The binder, a nanobody, covers a patch of its target made of one face of a helix, the strand leading into it and several neighboring loops. That target is a secondary thiamine-phosphate synthase enzyme from the DPANN group, possibly just one domain of it. The structures and effects on binding described here are computed, so they are plausible estimates rather than measurements.

The target sequence is: MMKTIGINTTKKEEILDITPRIEEIIQESGVKEGLCSIYSKHTTASIIINENDDPCVQEDILKFFSQTVKKGVWTHDFSGRCDRDQNGNCHIKASMIGPSETVPIKDGKLLLGRWQSIFFCEFDGPRSPREIVVTILGRE

The starting nanobody is: EVQLVESGGGQVETGGSLRLSCQASGSTSDIRYYAWFRQRPGKEREFVATIGRSPYFPTYGSSVKGRFTISRDNAKSTVYLQMNSLKPEDTAVYYCYASGRSDSSWGQGTQVTVSS

Backbone model:
Amino acid sequence: MMKTIGINTTKKEEILDITPRIEEIIQESGVKEGLCSIYSKHTTASIIINENDDPCVQEDILKFFSQTVKKGVWTHDFSGRCDRDQNGNCHIKASMIGPSETVPIKDGKLLLGRWQSIFFCEFDGPRSPREIVVTILGRE
Amino acid sequence: EVQLVESGGGQVETGGSLRLSCQASGSTSDIRYYAWFRQRPGKEREFVATIGRSPYFPTYGSSVKGRFTISRDNAKSTVYLQMNSLKPEDTAVYYCYASGRSDSSWGQGTQVTVSS
């Protein structure tokens, strides 16, 4: 089974919990054991698994990337041979994390630890729509 | 097991408001998140909102963002969906969902009808 999740982001940067939408797709698939692939179709966004229990963790993740990957200093931003979209930092942040995660399915659920959630990270918002492809592969 | 009972559905005019409630009972301490889904006539079930163990950063579906607010009261084991600025396209059966480590549960749904 393959489904696309559409998301509208509303801030320049944000982290959105997409776990419930993925679990609903798994339930629709009827797959009890297998793999779930979560893939972002965008060069300035990423997929991450991290904690959803402390909002400060999400703030710290965004703060770290913003402090480390400065805006306005990349060739993409200003060179005449480039697009000059002023988002070179966004591309770099997305590349550092990556566009996908793979999570096992057990007993018809994502095999996540107590503190783990699956997030979509927007680095170049607002965007409408952002597309996430969820692919379910069953063992049977 | 966790059991979920929705309430607060009904009929309302366009531009109106409703507040849905979802009472959870049973093994509620293991719940990772609550969510609301809805099924519009002739459509697949769609995501509305989710709230995790931390209530500060809920996530919303695109069609309801800015109009709906999810919240929870842990002392009462109750999840709420405040629906403002309702539109005819919000007419649906609304389902509460709870996901834990080893189990998950759906409520039976509550009908919301938004008239012109």

Numbering runs sequentially along each chain and follows no antibody scheme. At the outset, the binder's Tyr33, Phe37 and Phe47 gather around the target's Pro20 on the helix. CDR2 reaches the target loop carrying Asp53 and Pro55, while CDR3 lies by the target's Glu23, Gln27 and Lys109.

The first step, Thr59Trp, is predicted to diminish binding. In the starting design this CDR2 threonine hydrogen bonds to the backbone of the target's Asp17. The variant has no reliable placement on the target, so its contacts cannot be read, but an indole is probably a poor substitute for a small hydroxyl so close to a strand. The starting design remains the running best.

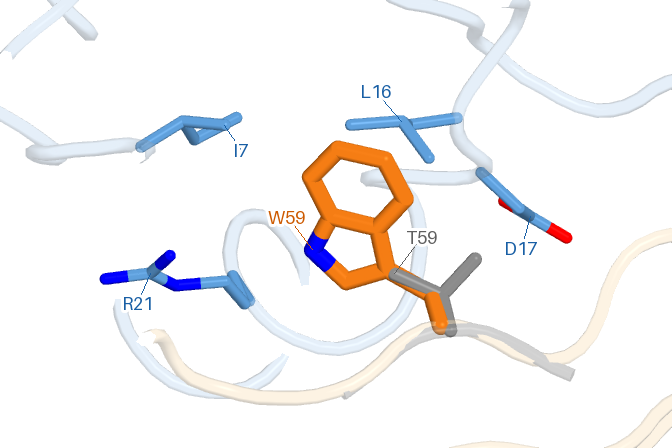
Thr59Trp, laid onto the earlier design's pose, is shown by the target's Leu16, Asp17 and Arg21, with the old side chain gray, the new one orange and target residues blue. Each close-up shows one of several predicted models, with close polar atoms joined by dashes; the description keeps to bonds found in a majority of the models.

Ser54Asp, also in CDR2, is computed to be unfavorable and is dropped. The serine rests against the target's Asp53, whereas the variant cannot be placed with confidence. Aspartate holds its charge close to the backbone, which may leave it little freedom to avoid that acidic neighbor.

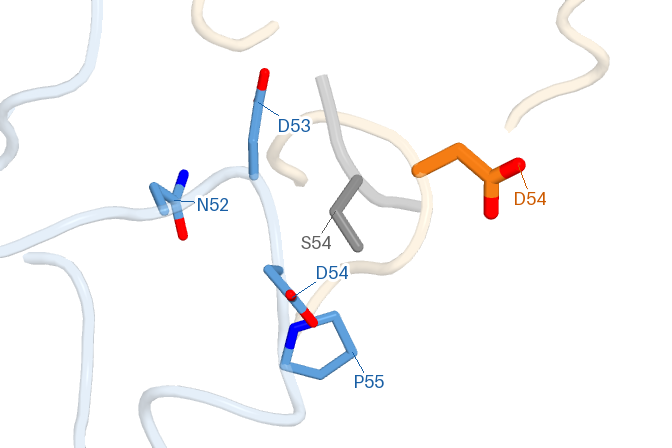
Ser54Asp is shown beside the target's Asn52, Asp53, Asp54 and Pro55.

With Ser54Thr + Thr59Asp, the nanobody is predicted to bind worse. The original residues touch the target's Asp53 and Asp17, respectively, and no trustworthy arrangement emerges for their replacements. Trading the binder's Thr59 hydroxyl for a carboxylate near Asp17 is a plausible liability, but the two mutations cannot be separated, and neither is kept.

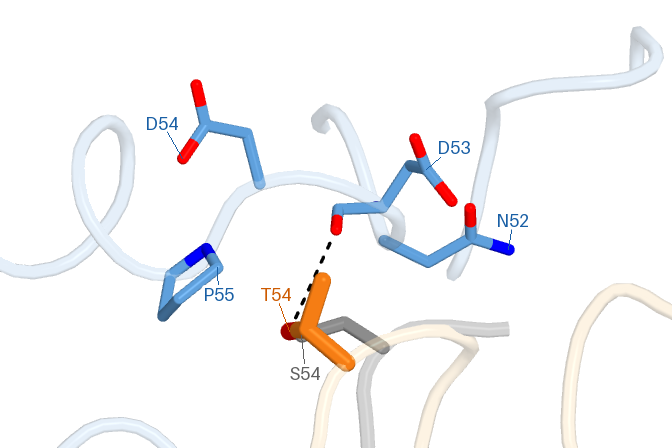
Ser54Thr is shown with the target loop from Asn52 to Pro55.

Ser104Tyr, in CDR3, is predicted to boost binding greatly. The serine only grazes the target's Gln27 and Lys109. Tyrosine lies against both, as well as Glu23, and hydrogen bonds to the backbone of Leu110. Its ring seems to fill the space between helix and loop, with the hydroxyl anchoring it. The binder's Ser99 and Gly100 give up their hydrogen bonds to Lys109, while its Tyr97 gains one to Glu23 and its Thr59 picks up contact with Leu16. This becomes the running best.

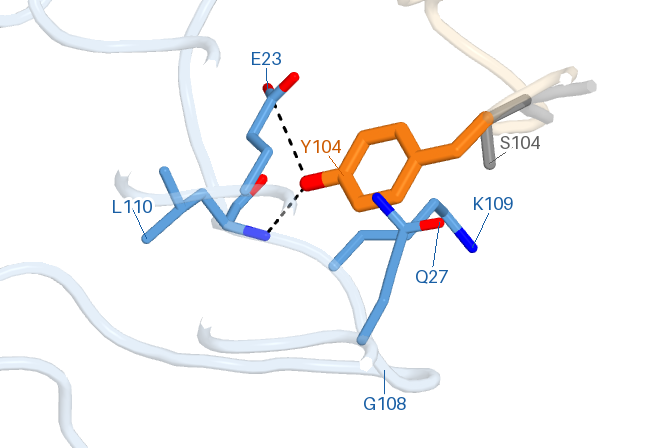
Ser104Tyr is shown among the target's Glu23, Gln27, Gly108, Lys109 and Leu110.

Tyr56Arg is predicted to be neutral. Both side chains lean on the target's Pro55, which suggests that the long stem of arginine can stand in for the ring at this CDR2 site. The new charge finds no salt bridge, and the tyrosine stays.

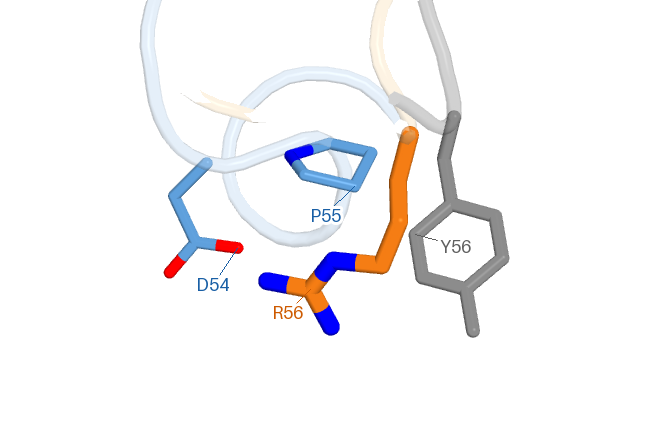
Tyr56Arg is shown next to the target's Asp54 and Pro55.

The CDR1 pair Ser29Arg + Ala35Asp is computed to be strongly unfavorable. The binder's Ser29 just brushes the target's Arg114, and its Ala35 sits against Pro20. The variant's position on the target is uncertain. One mutation could bring two positive charges together and the other could press a carboxylate against a nonpolar ring, so either might be responsible. Both are discarded.

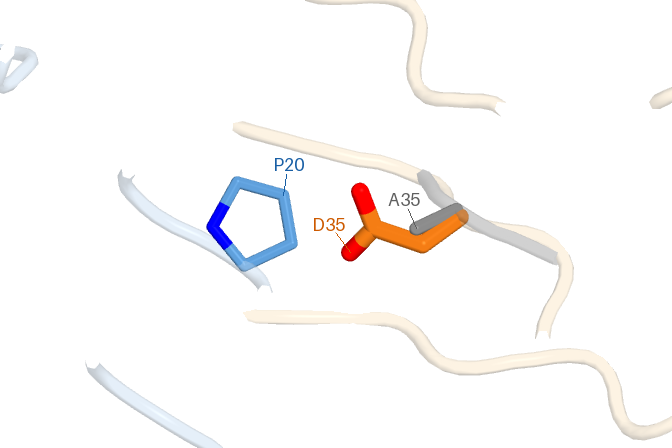
Ala35Asp, laid onto the earlier design's pose, is shown by the target's Pro20.

Next, Pro55Gly in the binder's CDR2 is predicted to be beneficial. Neither residue keeps up any contact with the target, but the adjacent Ser54 gains hydrogen bonds with the target's Asp53, involving the backbone of each. Replacing a rigid proline with glycine probably lets the loop settle into a better shape. The glycine joins Tyr104 in the running best.

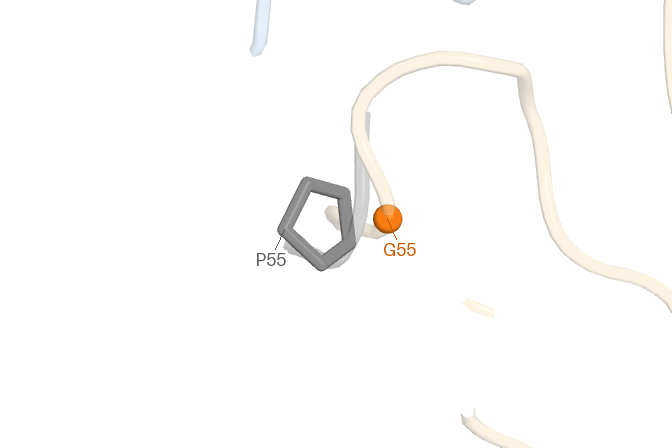
Pro55Gly is shown in the binder, with no target residue near enough to draw.

Ser99Arg is predicted to diminish binding sharply. The CDR3 serine hydrogen bonds to the target's Glu23. Arginine looks attractive locally, forming a salt bridge with Glu23, touching Lys109 and hydrogen bonding to the backbone of Leu110. However, the binder's Arg32 loses its own salt bridge to Glu23, Tyr33 no longer packs against that glutamate, and Phe47 comes off Pro20. The long side chain apparently displaces existing partners of the helix, a cost that a new hydrogen bond from the binder's Lys65 to Asn8 does not offset. Serine is retained.

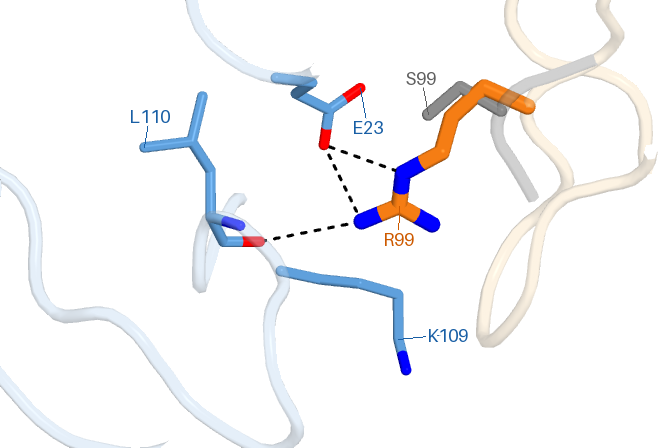
Ser99Arg is shown with the target's Glu23, Lys109 and Leu110.

The step Thr50Glu + Arg53Pro is predicted to be deleterious and is not carried forward. Like the threonine, Glu50 contacts the target's Asp17 and Pro20, but it now sets a negative charge beside Asp17. Proline removes the arginine's positive charge from near the target's Arg114 and still touches Asp53, though it no longer reaches Trp115. The binder also loses the contacts of Ala35 with Pro20 and Thr59 with Leu16, and the Ser54 hydrogen bond to the Asp53 backbone. Repulsion, a stiffer CDR2 or both could account for this.

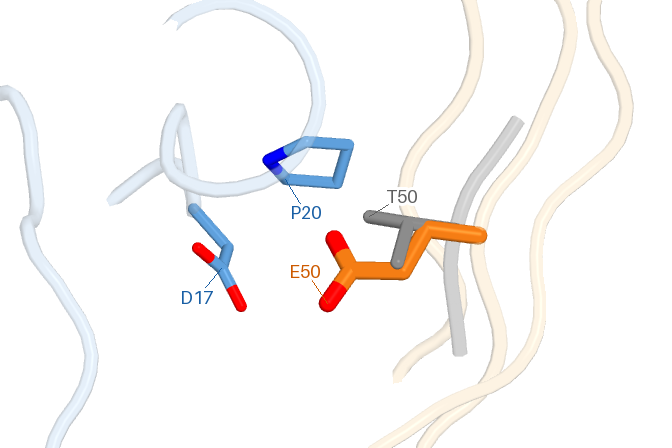
Thr50Glu is shown against the target's Asp17 and Pro20.

Arg101Thr leaves predicted binding essentially unchanged. The CDR3 arginine lies against the target's Arg114, like charge to like charge, while threonine makes no lasting contact. Relief of repulsion may roughly cancel the lost packing, and the running best stands.

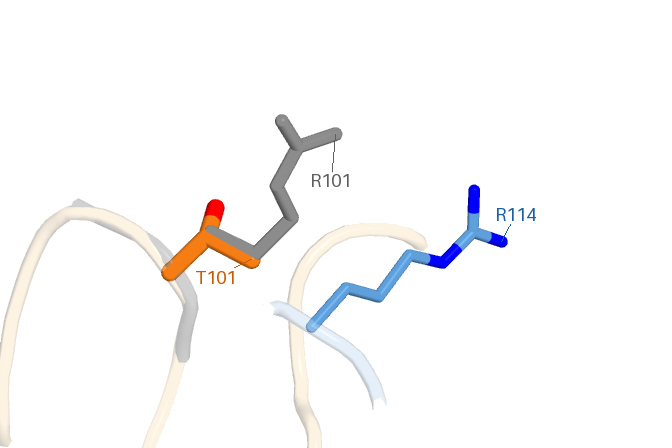
Arg101Thr is shown near the target's Arg114.

Asp103Asn is also predicted to be neutral and is not adopted. Both side chains merely skim the target's Lys109, so the negative charge at this CDR3 position seems to contribute little.

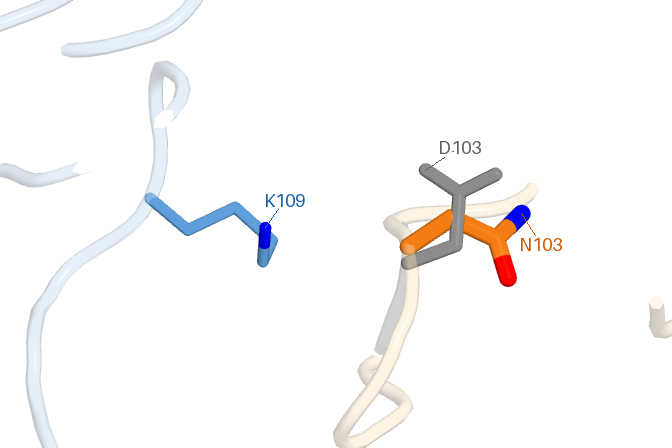
Asp103Asn is shown near the target's Lys109.

Gly52Tyr gives a nanobody predicted to bind much worse. The CDR2 glycine hardly meets the target's Asn52, whereas tyrosine packs against Asp17 and Asn52 and hydrogen bonds to Asp17 and Ser117. CDR3 even gains contacts with the target's Gln27 and Lys109. Yet the binder's Arg32 loses its salt bridge to Glu23, Tyr33 leaves Thr19, and Ala35 leaves Pro20. The ring probably wedges CDR1 away from the helix, and glycine stays.

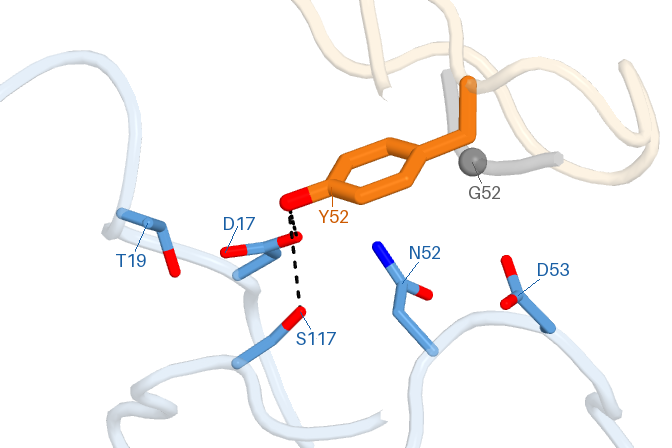
Gly52Tyr is shown among the target's Asp17, Thr19, Asn52, Asp53 and Ser117.

Ser54Glu is computed to be neither favorable nor unfavorable. Glutamate still touches the target's Asp53, but it lacks the serine's hydrogen bonds and brings a like charge close. Elsewhere, the binder's Arg32 gains contact with Leu112 while its Arg53 loses Trp115. These contacts do not explain the tolerance well. Glutamate's extra length, or the glycine now next door, may allow an adjustment that aspartate could not make earlier. The running best keeps serine.

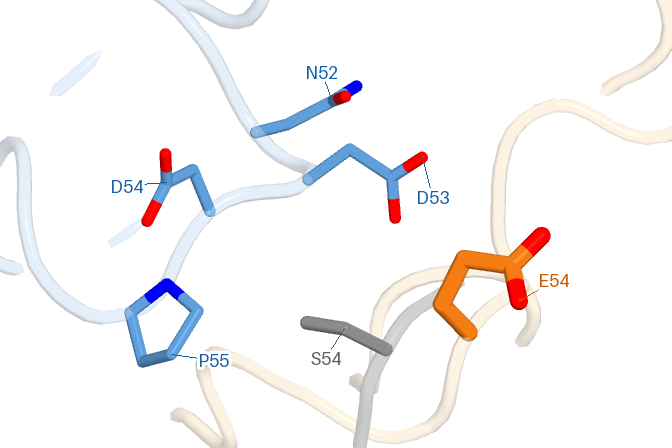
Ser54Glu is shown beside the target's Asn52, Asp53, Asp54 and Pro55.

Together, Arg101Thr + Asp103Phe are predicted to boost binding. Threonine now packs against the target's Arg114 without the arginine's repulsion. Phenylalanine, like the aspartate before it, scarcely reaches Lys109, and the binder's Glu44 loses its salt bridge to Lys3. Since Arg101Thr alone is computed to be neutral, the gain appears to need the phenylalanine, either by itself or in combination, though its contacts do not show why. Both mutations enter the running best.

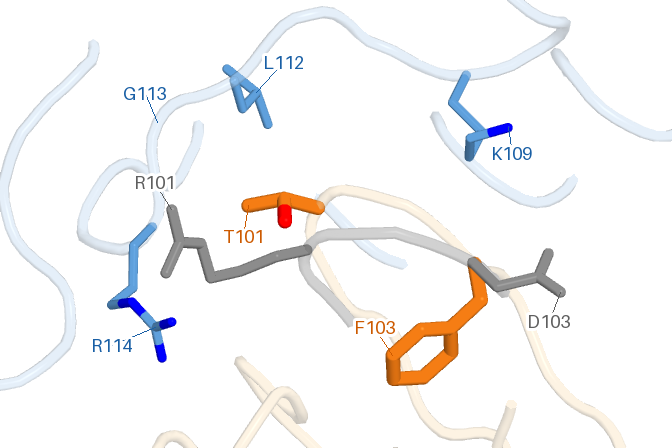
Arg101Thr + Asp103Phe are shown with the target's Lys109, Leu112, Gly113 and Arg114.

Ser102Gln makes no appreciable difference to predicted binding. Serine and glutamine alike sit at the fringe of the interface, only glancing off the target's Lys109, and the serine is kept.

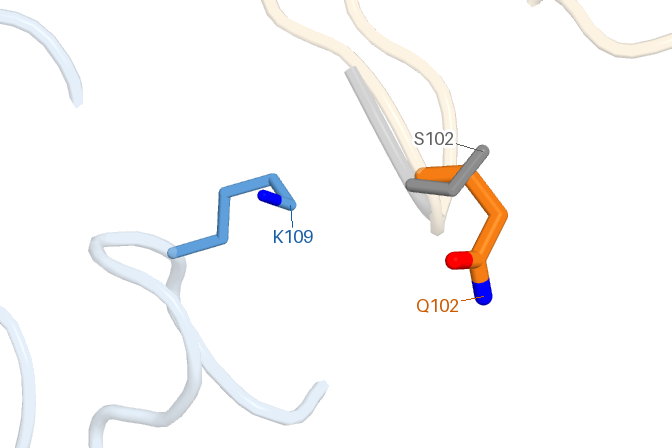
Ser102Gln is shown near the target's Lys109.

The best design overall carries Pro55Gly + Arg101Thr + Asp103Phe + Ser104Tyr. It is predicted to bind far better than the starting nanobody, and its interface is modelled with confidence.

Its sequence is: EVQLVESGGGQVETGGSLRLSCQASGSTSDIRYYAWFRQRPGKEREFVATIGRSGYFPTYGSSVKGRFTISRDNAKSTVYLQMNSLKPEDTAVYYCYASGTSFYSWGQGTQVTVSS

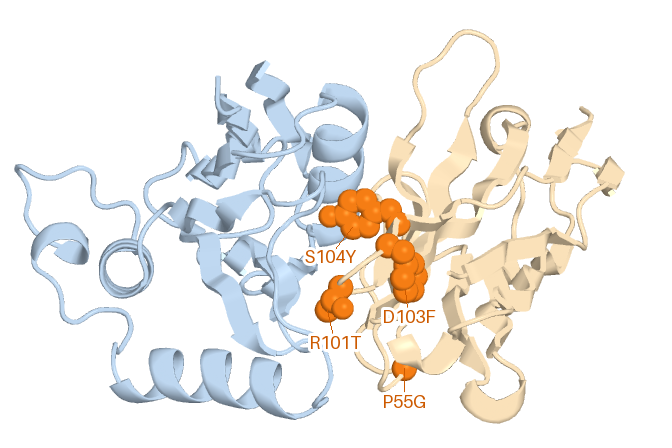
The whole final complex is shown with the target pale blue, the binder pale orange and the side chains that differ from the start as orange spheres.

The predictions favor a binder that holds the target's helix closely. Pro20 is covered by the binder's aromatic Tyr33, Phe37 and Phe47, with the small Ala35 and Thr50 alongside. Glu23 takes a salt bridge from Arg32 and hydrogen bonds from Tyr33, Tyr97 and Ser99, while Gln27 pairs with Tyr97 and Trp106. The clearest gain comes from tyrosine at binder position 104, spanning the helix and the loop at Lys109 and Leu110.

In CDR2, the predictions favor glycine at 52 and 55, threonine at 59 against the target's strand, and serine at 54 beside Asp53, although glutamate is tolerated there. In CDR3 they prefer threonine at 101 together with phenylalanine at 103, while binder positions 56 and 102 accept the substitutions tried. They disfavor bulk at 52, 59 and 99, aspartate at 54 and, less certainly, acids facing the target's Asp17 or Pro20. New local contacts are not expected to pay when they loosen the hold on Pro20 and Glu23.